# Substitutions in a nanobody against a HigA family antidote protein

The target is a bacterial addiction module antidote protein of the HigA family.

Target sequence: MPRLRTHPGEVLAEEFMKPLELSARALGEALGVPGNRLTDIIRQRRDVSADTAIRLGRYFGTDPRFWLNLQAAYDLSQAENAHDYSVLPTRDNRAA

Starting nanobody, numbered sequentially along the chain: EVQLVESGGGLVQPGGSLRLSCAASGFALSNAISAWYRQAPGKGRELVAGITRVGNTRYADSVKGRFTISRDNAKNTLYLQMNSLRPEDTAVYYCAARDINDATPILDRHWGQGTLVTVSS

Modelled complex:
Amino acid sequence: MPRLRTHPGEVLAEEFMKPLELSARALGEALGVPGNRLTDIIRQRRDVSADTAIRLGRYFGTDPRFWLNLQAAYDLSQAENAHDYSVLPTRDNRAA
Amino acid sequence: EVQLVESGGGLVQPGGSLRLSCAASGFALSNAISAWYRQAPGKGRELVAGITRVGNTRYADSVKGRFTISRDNAKNTLYLQMNSLRPEDTAVYYCAARDINDATPILDRHWGQGTLVTVSS
């Protein structure tokens, strides 16, 4: 599907931080990470790593895989929007 | 169906106390980020207090030290204990919650209909 998926930084900002009026600086302090890590994620300049996903899970109560799955979906959608992979042969390319 | 129902509002004198309740149905508050908001007449809605799924809390500066948010998972109920009430706390108070499931992010929050708190000077 060639639709660009939502970056996990947008979900973090809109669904988690905004409802609690939580700034990137305040959240970074709570997570024990440099302030620019969260700012860069929110600005969609940085991926959510496994380390960040675990820390977010500890603070908000999410399974860390929630964040990693969002990141994977975004990355796949970004790649598919940047390139036409339909030109590649598939392994199930049988002459039926 | 998801529902949030607030109760406990009323008329109180300055310096008094009230405890608001928000009963949730259709989902578990133990899985949610939850908050109380308020809206005074002619003003925008503002956060009063929030609580994450694991119990981390946030408070507006105007209520710190006077209000306490809490959650009783067994009763599926969110509370706001309001002490040392002031006339400027007069507002309709709303409960809001977002179920944090791990499958698909949903951007909408669920809101109650509100409960009126009047602090008369």

Every structure and every effect on binding described here is a computed prediction, not a measurement.

## N56D and I100T

What happens to binding in the N56D/I100T variant?

Result: It likely goes down relative to the starting design.

In the starting nanobody, Asn56 in CDR2 rests against target Tyr59 and hydrogen bonds to its backbone, while Ile100 in CDR3 touches target Phe16 and Thr62. The variant has no reliable modelled pose. Adding a charge at one site or shrinking a hydrophobic side chain at the other could be responsible.

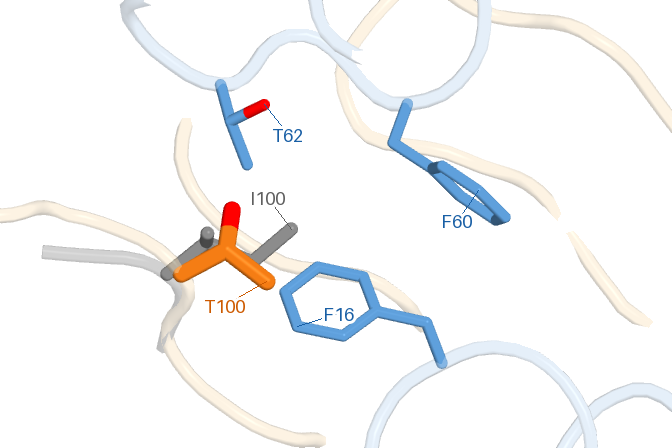
I100T laid onto the starting pose, with the old side chain gray, the new one orange, and target Phe16, Phe60 and Thr62 blue. Throughout, dashed lines are the polar contacts of just the one model drawn; the text counts only contacts that most of the models share.

## I100F and L107H

Is the I100F/L107H variant predicted to be the better binder here?

Result: No, it is predicted to be comparable, so the starting design remains the current lead.

Binder Phe100 keeps isoleucine's contacts and also reaches target Phe66. Further along CDR3, His107 gives up the contact leucine makes with target Glu15. A gain and a loss may cancel, or neither may matter much.

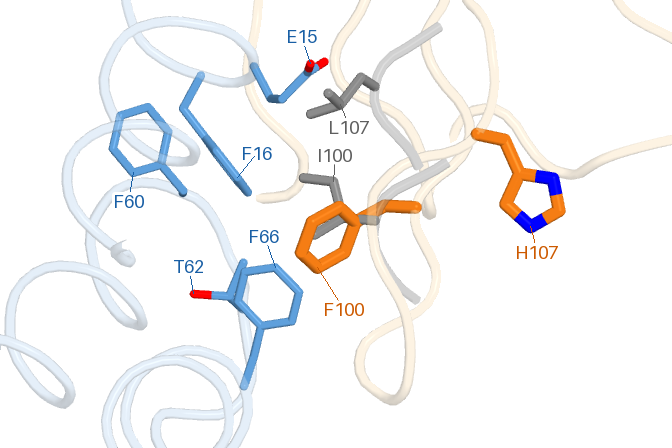
I100F and L107H beside target Glu15, Phe16, Thr62 and Phe66.

## N56Y and I106W

Is the N56Y/I106W variant affinity-enhancing, affinity-reducing or neutral?

Result: It is predicted to be affinity-reducing.

Tyrosine replaces the small amide that bonds to the backbone of target Tyr59, and tryptophan replaces a CDR3 residue with no consistent target contact. The variant cannot be placed with confidence, so it is unclear whether one ring or both fit poorly.

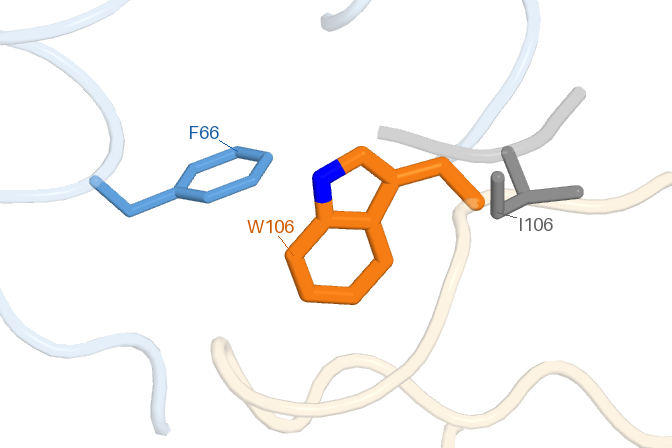
I106W laid onto the starting pose, near target Phe66.

## N56F and R98I

Is complex formation favoured or disfavoured by N56F with R98I?

Result: Disfavoured, according to the prediction.

Phenylalanine has no side-chain group to hydrogen bond with target Tyr59, and isoleucine cannot reproduce the salt bridge from binder Arg98 to target Glu15. No dependable pose emerges. All three replacements of binder Asn56 fare worse, which suggests that asparagine suits the site, although each comes with a second substitution.

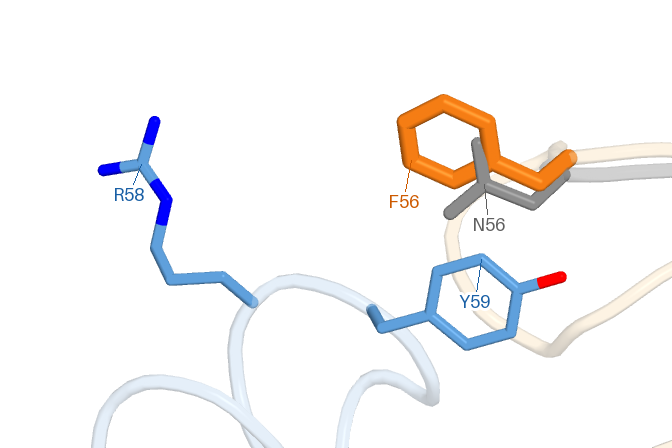
N56F laid onto the starting pose, beside target Arg58 and Tyr59.

## D108T

What happens to binding in the D108T variant?

Result: It likely goes up by a large margin, and this variant becomes the current lead.

Neither aspartate nor threonine at this CDR3 position keeps in contact with the target. The gains appear elsewhere in the loop: binder Ile100 now meets target Gly61, and binder Ala103 meets target Arg65. The effect seems indirect, perhaps because a neutral, branched residue lets CDR3 settle differently.

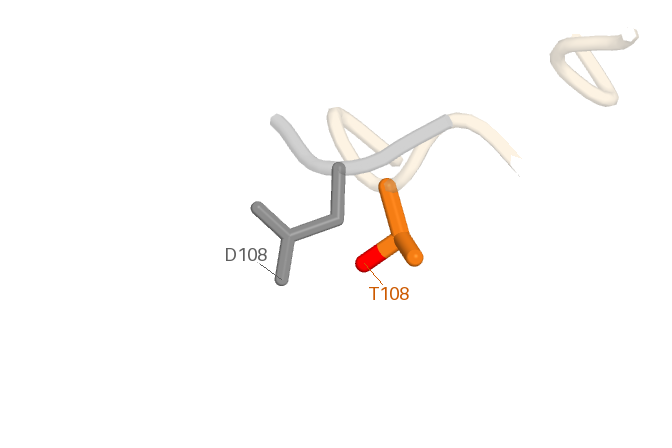
D108T, with the earlier binder laid onto the variant's pose and no target residue close enough to draw.

## V54I and T104R

Is the V54I/T104R variant predicted to bind better than the current lead?

Result: No, it is predicted to be far worse.

Binder Val54 grazes the target from Gly57 to Gly61, and binder Thr104 only brushes target Phe66. Both replacements are larger, and one adds a charge. These edges may have little spare room, but there is no trustworthy pose to confirm that.

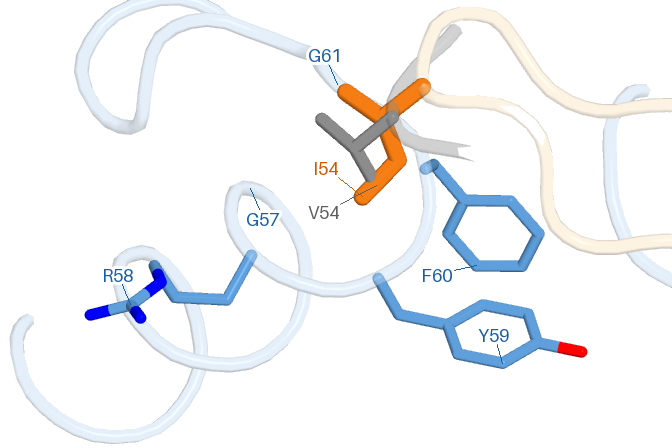
V54I beside the target stretch from Gly57 to Gly61.

## I33W and P105S

Does I33W with P105S enhance affinity, reduce it or leave it alone?

Result: It greatly reduces predicted affinity.

Ile33 in CDR1 sits against a hydrophobic cluster of target Phe16, Leu20 and Phe60, while Pro105 in CDR3 lies on target Phe66. The variant finds no convincing pose. Tryptophan may overfill the cluster, and serine may loosen the loop while removing nonpolar surface.

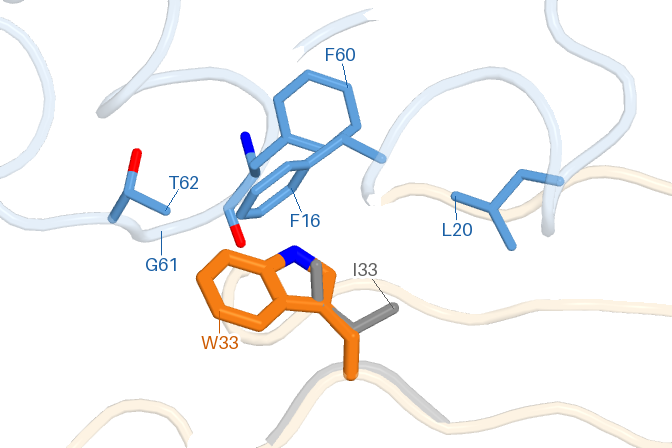
I33W laid onto the current lead's pose, among target Phe16, Leu20 and Phe60.

## T52N and V54L

Do T52N and V54L favour or disfavour complex formation?

Result: They are predicted to disfavour it strongly.

Binder Thr52 does two jobs, hydrogen bonding to the backbone of target Tyr59 and nestling against that residue and Phe60. Asparagine is more polar and differently shaped, while leucine again enlarges binder position 54. Either could disturb CDR2, though the variant's placement is too uncertain to tell.

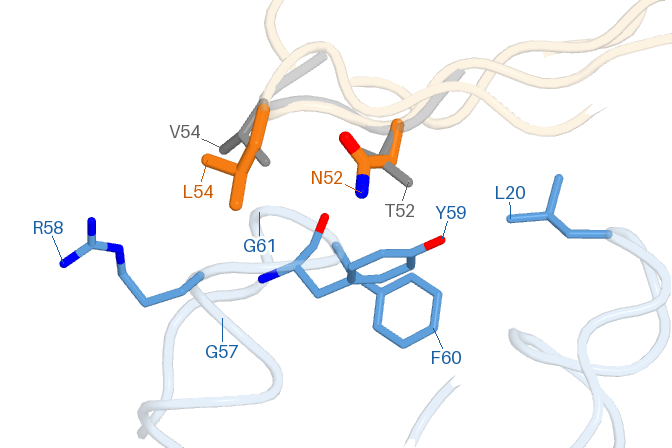
T52N and V54L laid onto the current lead's pose, near target Leu20, Tyr59 and Phe60.

## T52I and P105G

What happens to binding with T52I and P105G?

Result: It likely drops sharply.

Binder Ile52 still touches target Tyr59 and Phe60 but lacks threonine's hydrogen bond, and binder Gly105 hardly reaches target Phe66. Binder Arg53 also loses its backbone bond to target Phe60, and binder Asn56 lets go of target Tyr59. New CDR3 contacts with target Pro19, Thr62 and Asp63 apparently cannot compensate, suggesting that the CDR2 hydrogen bonds are hard to replace.

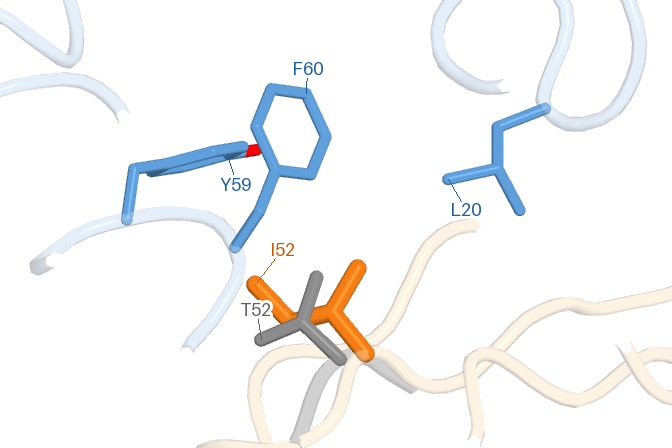
T52I beside target Leu20, Tyr59 and Phe60.

## R58L and L107W

Is the R58L/L107W variant expected to be the better binder?

Result: No, it is expected to be much worse.

Binder Arg58 bonds to the backbone of target Glu21 and lies along Leu22, whereas leucine touches only target Leu20. Binder Trp107 keeps target Glu15 and adds Phe66, but packing elsewhere against target Tyr59, Gly61 and Arg65 is reduced. The missing hydrogen bond and the bulkier ring are both plausible causes.

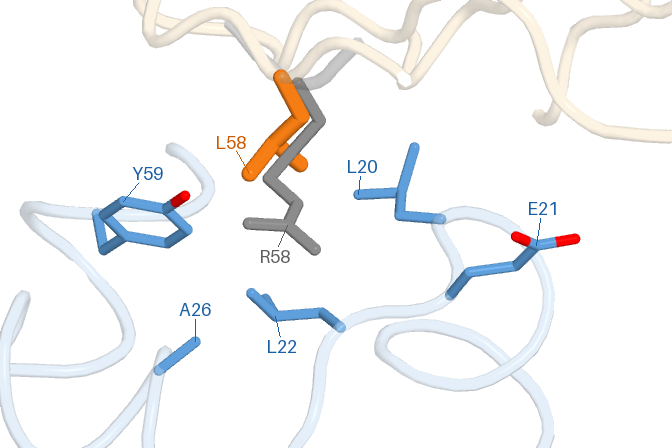
R58L beside target Leu20, Glu21 and Leu22.

## I33P and R53N

Should I33P/R53N be classed as affinity-enhancing, affinity-reducing or neutral?

Result: Strongly affinity-reducing, by prediction.

Proline takes isoleucine away from the target's hydrophobic cluster and constrains the CDR1 backbone. Asparagine replaces binder Arg53, which hydrogen bonds to the backbone of target Phe60 and Gly61. With no reliable pose, the two effects cannot be separated here.

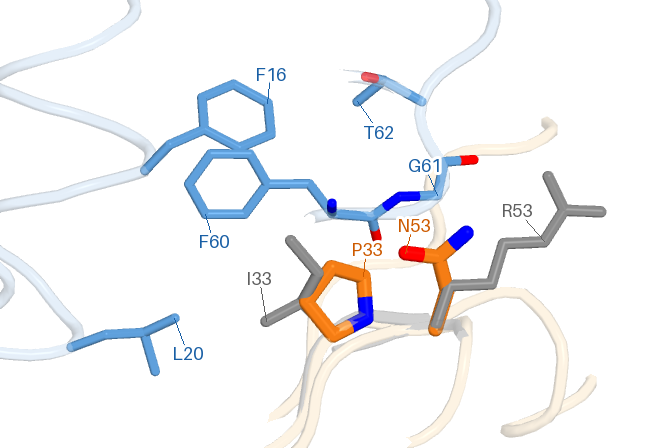
I33P and R53N laid onto the current lead's pose, near target Phe16, Leu20, Phe60 and Gly61.

## R53N

Is complex formation favoured or disfavoured by R53N alone?

Result: It is computed to be strongly disfavoured.

Binder Asn53 retains arginine's hydrogen bonds and its contact with target Gly61, so the local contacts do not explain the drop. Elsewhere, binder Thr52 stops packing against target Tyr59, and binder Ala103 leaves target Arg65. R53N could therefore account for the previous result without any contribution from I33P.

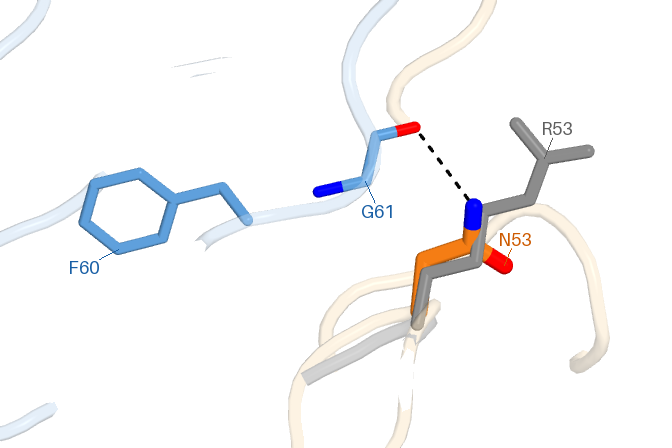
R53N beside target Phe60 and Gly61.

## R53S and D102P

What happens to binding in the R53S/D102P variant?

Result: It likely stays put, and neither substitution is kept.

Binder Ser53 preserves the backbone pairing with target Phe60 and trades the Gly61 contacts for a second bond to Phe60. Binder Val54 picks up target Gly61, although binder Ala103 loses target Arg65. Where binder Asp102 skims target Phe66, proline leans on target Asp63. Arginine thus seems replaceable at position 53, at least by serine in this pairing.

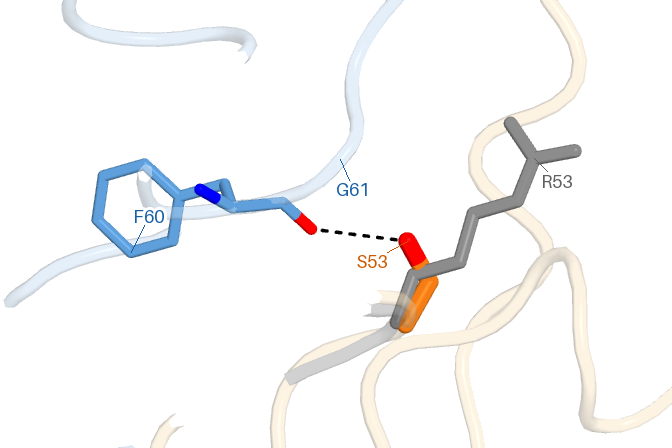
R53S beside target Phe60 and Gly61.

## R53Y and R98K

Is the R53Y/R98K variant predicted to be the better binder?

Result: No, it is predicted to be far worse.

In the current lead, binder Arg98 engages both the charge and the backbone of target Glu15. Lysine keeps the positive charge but offers fewer hydrogen bonds, and tyrosine puts a rigid ring beside target Phe60 and Gly61. Either might be at fault, as the modelled complex is too uncertain to interpret.

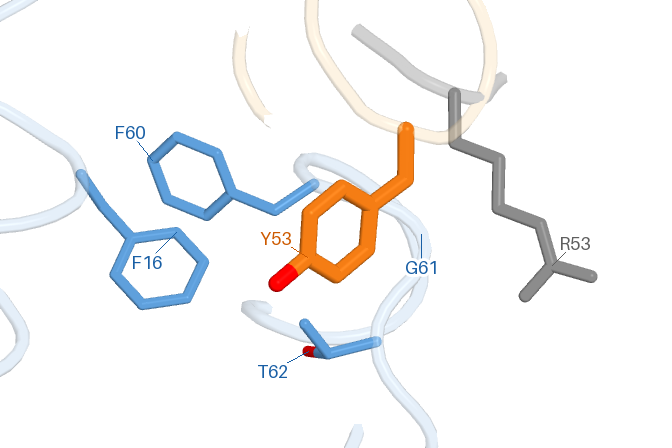
R53Y near target Phe16, Phe60, Gly61 and Thr62.

## D99E and D102G

Is the D99E/D102G variant affinity-enhancing, affinity-reducing or neutral?

Result: It is predicted to be affinity-enhancing, and both substitutions join D108T in the current lead.

Binder position 99 has no lasting target contact before or after. Binder Gly102 lightly touches target Asp63 as well as Phe66, and binder Arg109 gains a salt bridge to target Glu15. Removing a negative charge near target Asp63 may help, as may a more flexible loop, but neither substitution is tested alone.

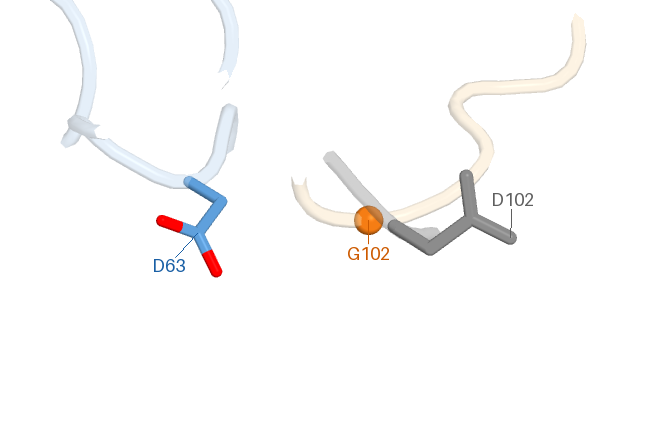
D102G beside target Asp63.

## R98L and I100W

Is complex formation favoured or disfavoured by R98L with I100W?

Result: Favoured in the prediction, so both are carried into the current lead.

Binder Leu98 gives up arginine's salt bridge and hydrogen bond to target Glu15, but packs against both Glu15 and Phe16. Binder Trp100 spans target Phe16, Thr62 and Phe66, where isoleucine in the preceding lead reaches only Thr62. Meanwhile, binder Arg109 adds a bond to the backbone of target Glu15 and a contact with Pro19. It may be taking over the polar role, freeing position 98 for hydrophobic packing.

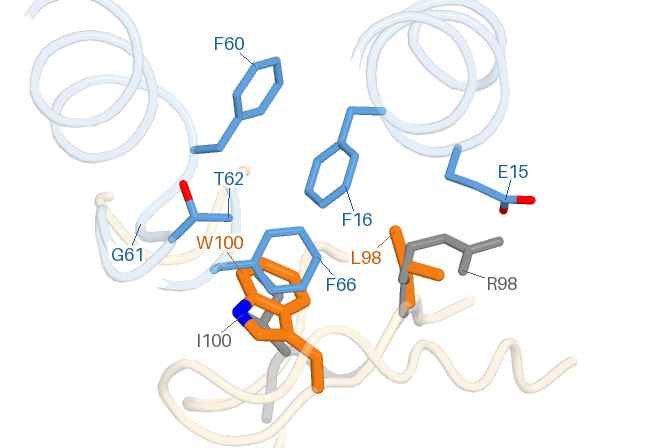
R98L and I100W beside target Glu15, Phe16, Thr62 and Phe66.

## R58Y and R109E

What happens to binding with R58Y and R109E?

Result: It likely falls a long way.

Binder Tyr58 touches target Leu20 and Leu22 but loses the bond to the Glu21 backbone. Binder Glu109 loses all of arginine's contacts with target Glu15 and Pro19, plausibly through repulsion between the glutamates. Packing against target Tyr59 and Phe16 also thins. Both substitutions remove polar anchors, so both may contribute.

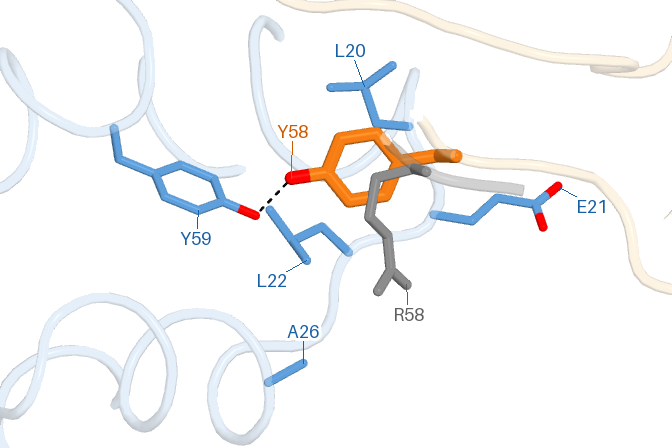
R58Y beside target Leu20, Glu21 and Leu22.

## A103S and R109H

Is the A103S/R109H variant predicted to bind better?

Result: No, it is predicted to be comparable, and the current lead stands.

Like alanine, binder Ser103 rests on target Asp63 and Arg65 and bonds through its own backbone to target Asn69. Binder His109 loses the salt bridge and the contact with target Pro19, yet still hydrogen bonds to target Glu15. A polar partner for that glutamate may be enough.

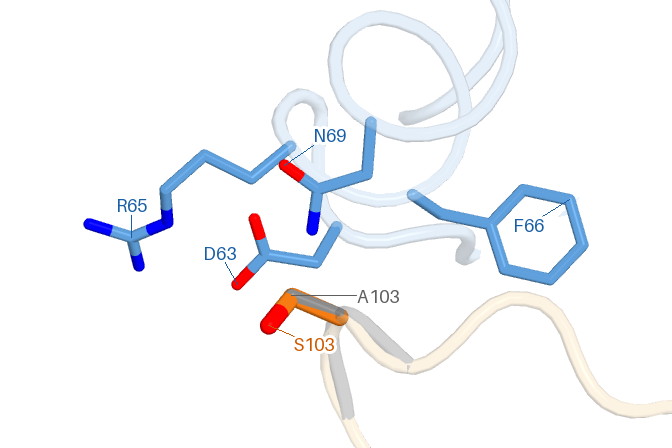
A103S among target Asp63, Arg65, Phe66 and Asn69.

## W100I

Does W100I enhance affinity, reduce it or leave it alone?

Result: It is predicted to be neutral, and the current lead keeps Trp100.

Restoring isoleucine preserves the contact with target Thr62 but drops Phe16 and Phe66, and binder Ile33 slips off target Leu20. Since this costs so little, the earlier gain from R98L/I100W probably owes more to leucine than to tryptophan.

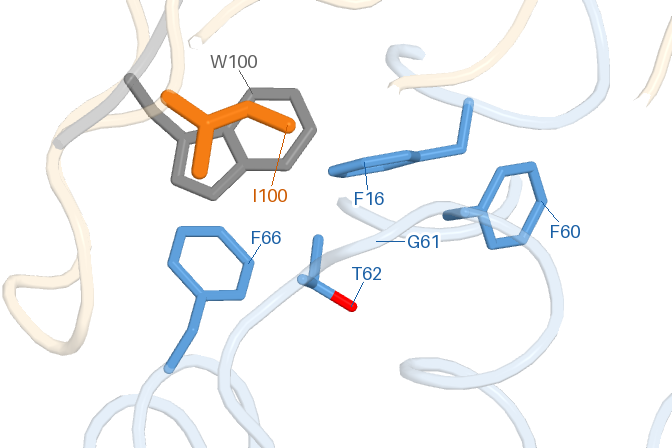
W100I near target Phe16, Thr62 and Phe66.

## The design with R98L, D99E, I100W, D102G and D108T

The best design overall carries these five substitutions, all in CDR3. It is predicted to bind far better than the starting nanobody, and its interface is modelled with confidence.

Final sequence: EVQLVESGGGLVQPGGSLRLSCAASGFALSNAISAWYRQAPGKGRELVAGITRVGNTRYADSVKGRFTISRDNAKNTLYLQMNSLRPEDTAVYYCAALEWNGATPILTRHWGQGTLVTVSS

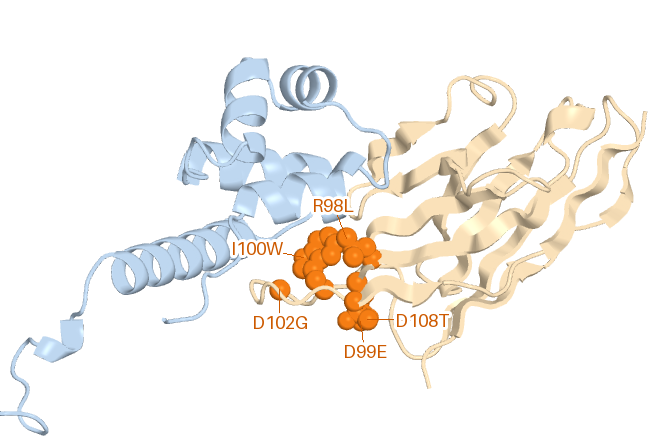
The whole final complex, with the target pale blue, the binder pale orange and the side chains that differ from the start as orange spheres.

## What this target wants from a binder

The predictions favour hydrophobic cover for target Phe16, Leu20, Phe60 and Phe66, supplied by binder Ile33, Leu98, Trp100, Pro105 and Leu107. Position 100 appears forgiving, accepting isoleucine or an aromatic ring.

Around that core, they favour hydrogen bonds to the target's backbone. Binder Thr52 and Asn56 suit target Tyr59 with small polar side chains, binder Arg53 pairs backbone to backbone with target Phe60, and the long binder Arg58 reaches target Glu21. Framework Tyr37 and Leu47, never varied, meet the target loop from Pro19 to Glu21.

In CDR3, the predictions favour a positive charge or hydrogen bond donor at 109 for target Glu15, and a small residue at 103. They strongly prefer threonine to aspartate at 108, despite its lack of steady target contact, and favour Glu99 with Gly102 as a pair.

The clearest substitution to avoid is R53N, which lowers predicted binding on its own. Paired substitutions also argue, less directly, against replacing binder Thr52, Asn56, Arg58 or Pro105, enlarging positions 33 or 54, and putting a negative charge at 109.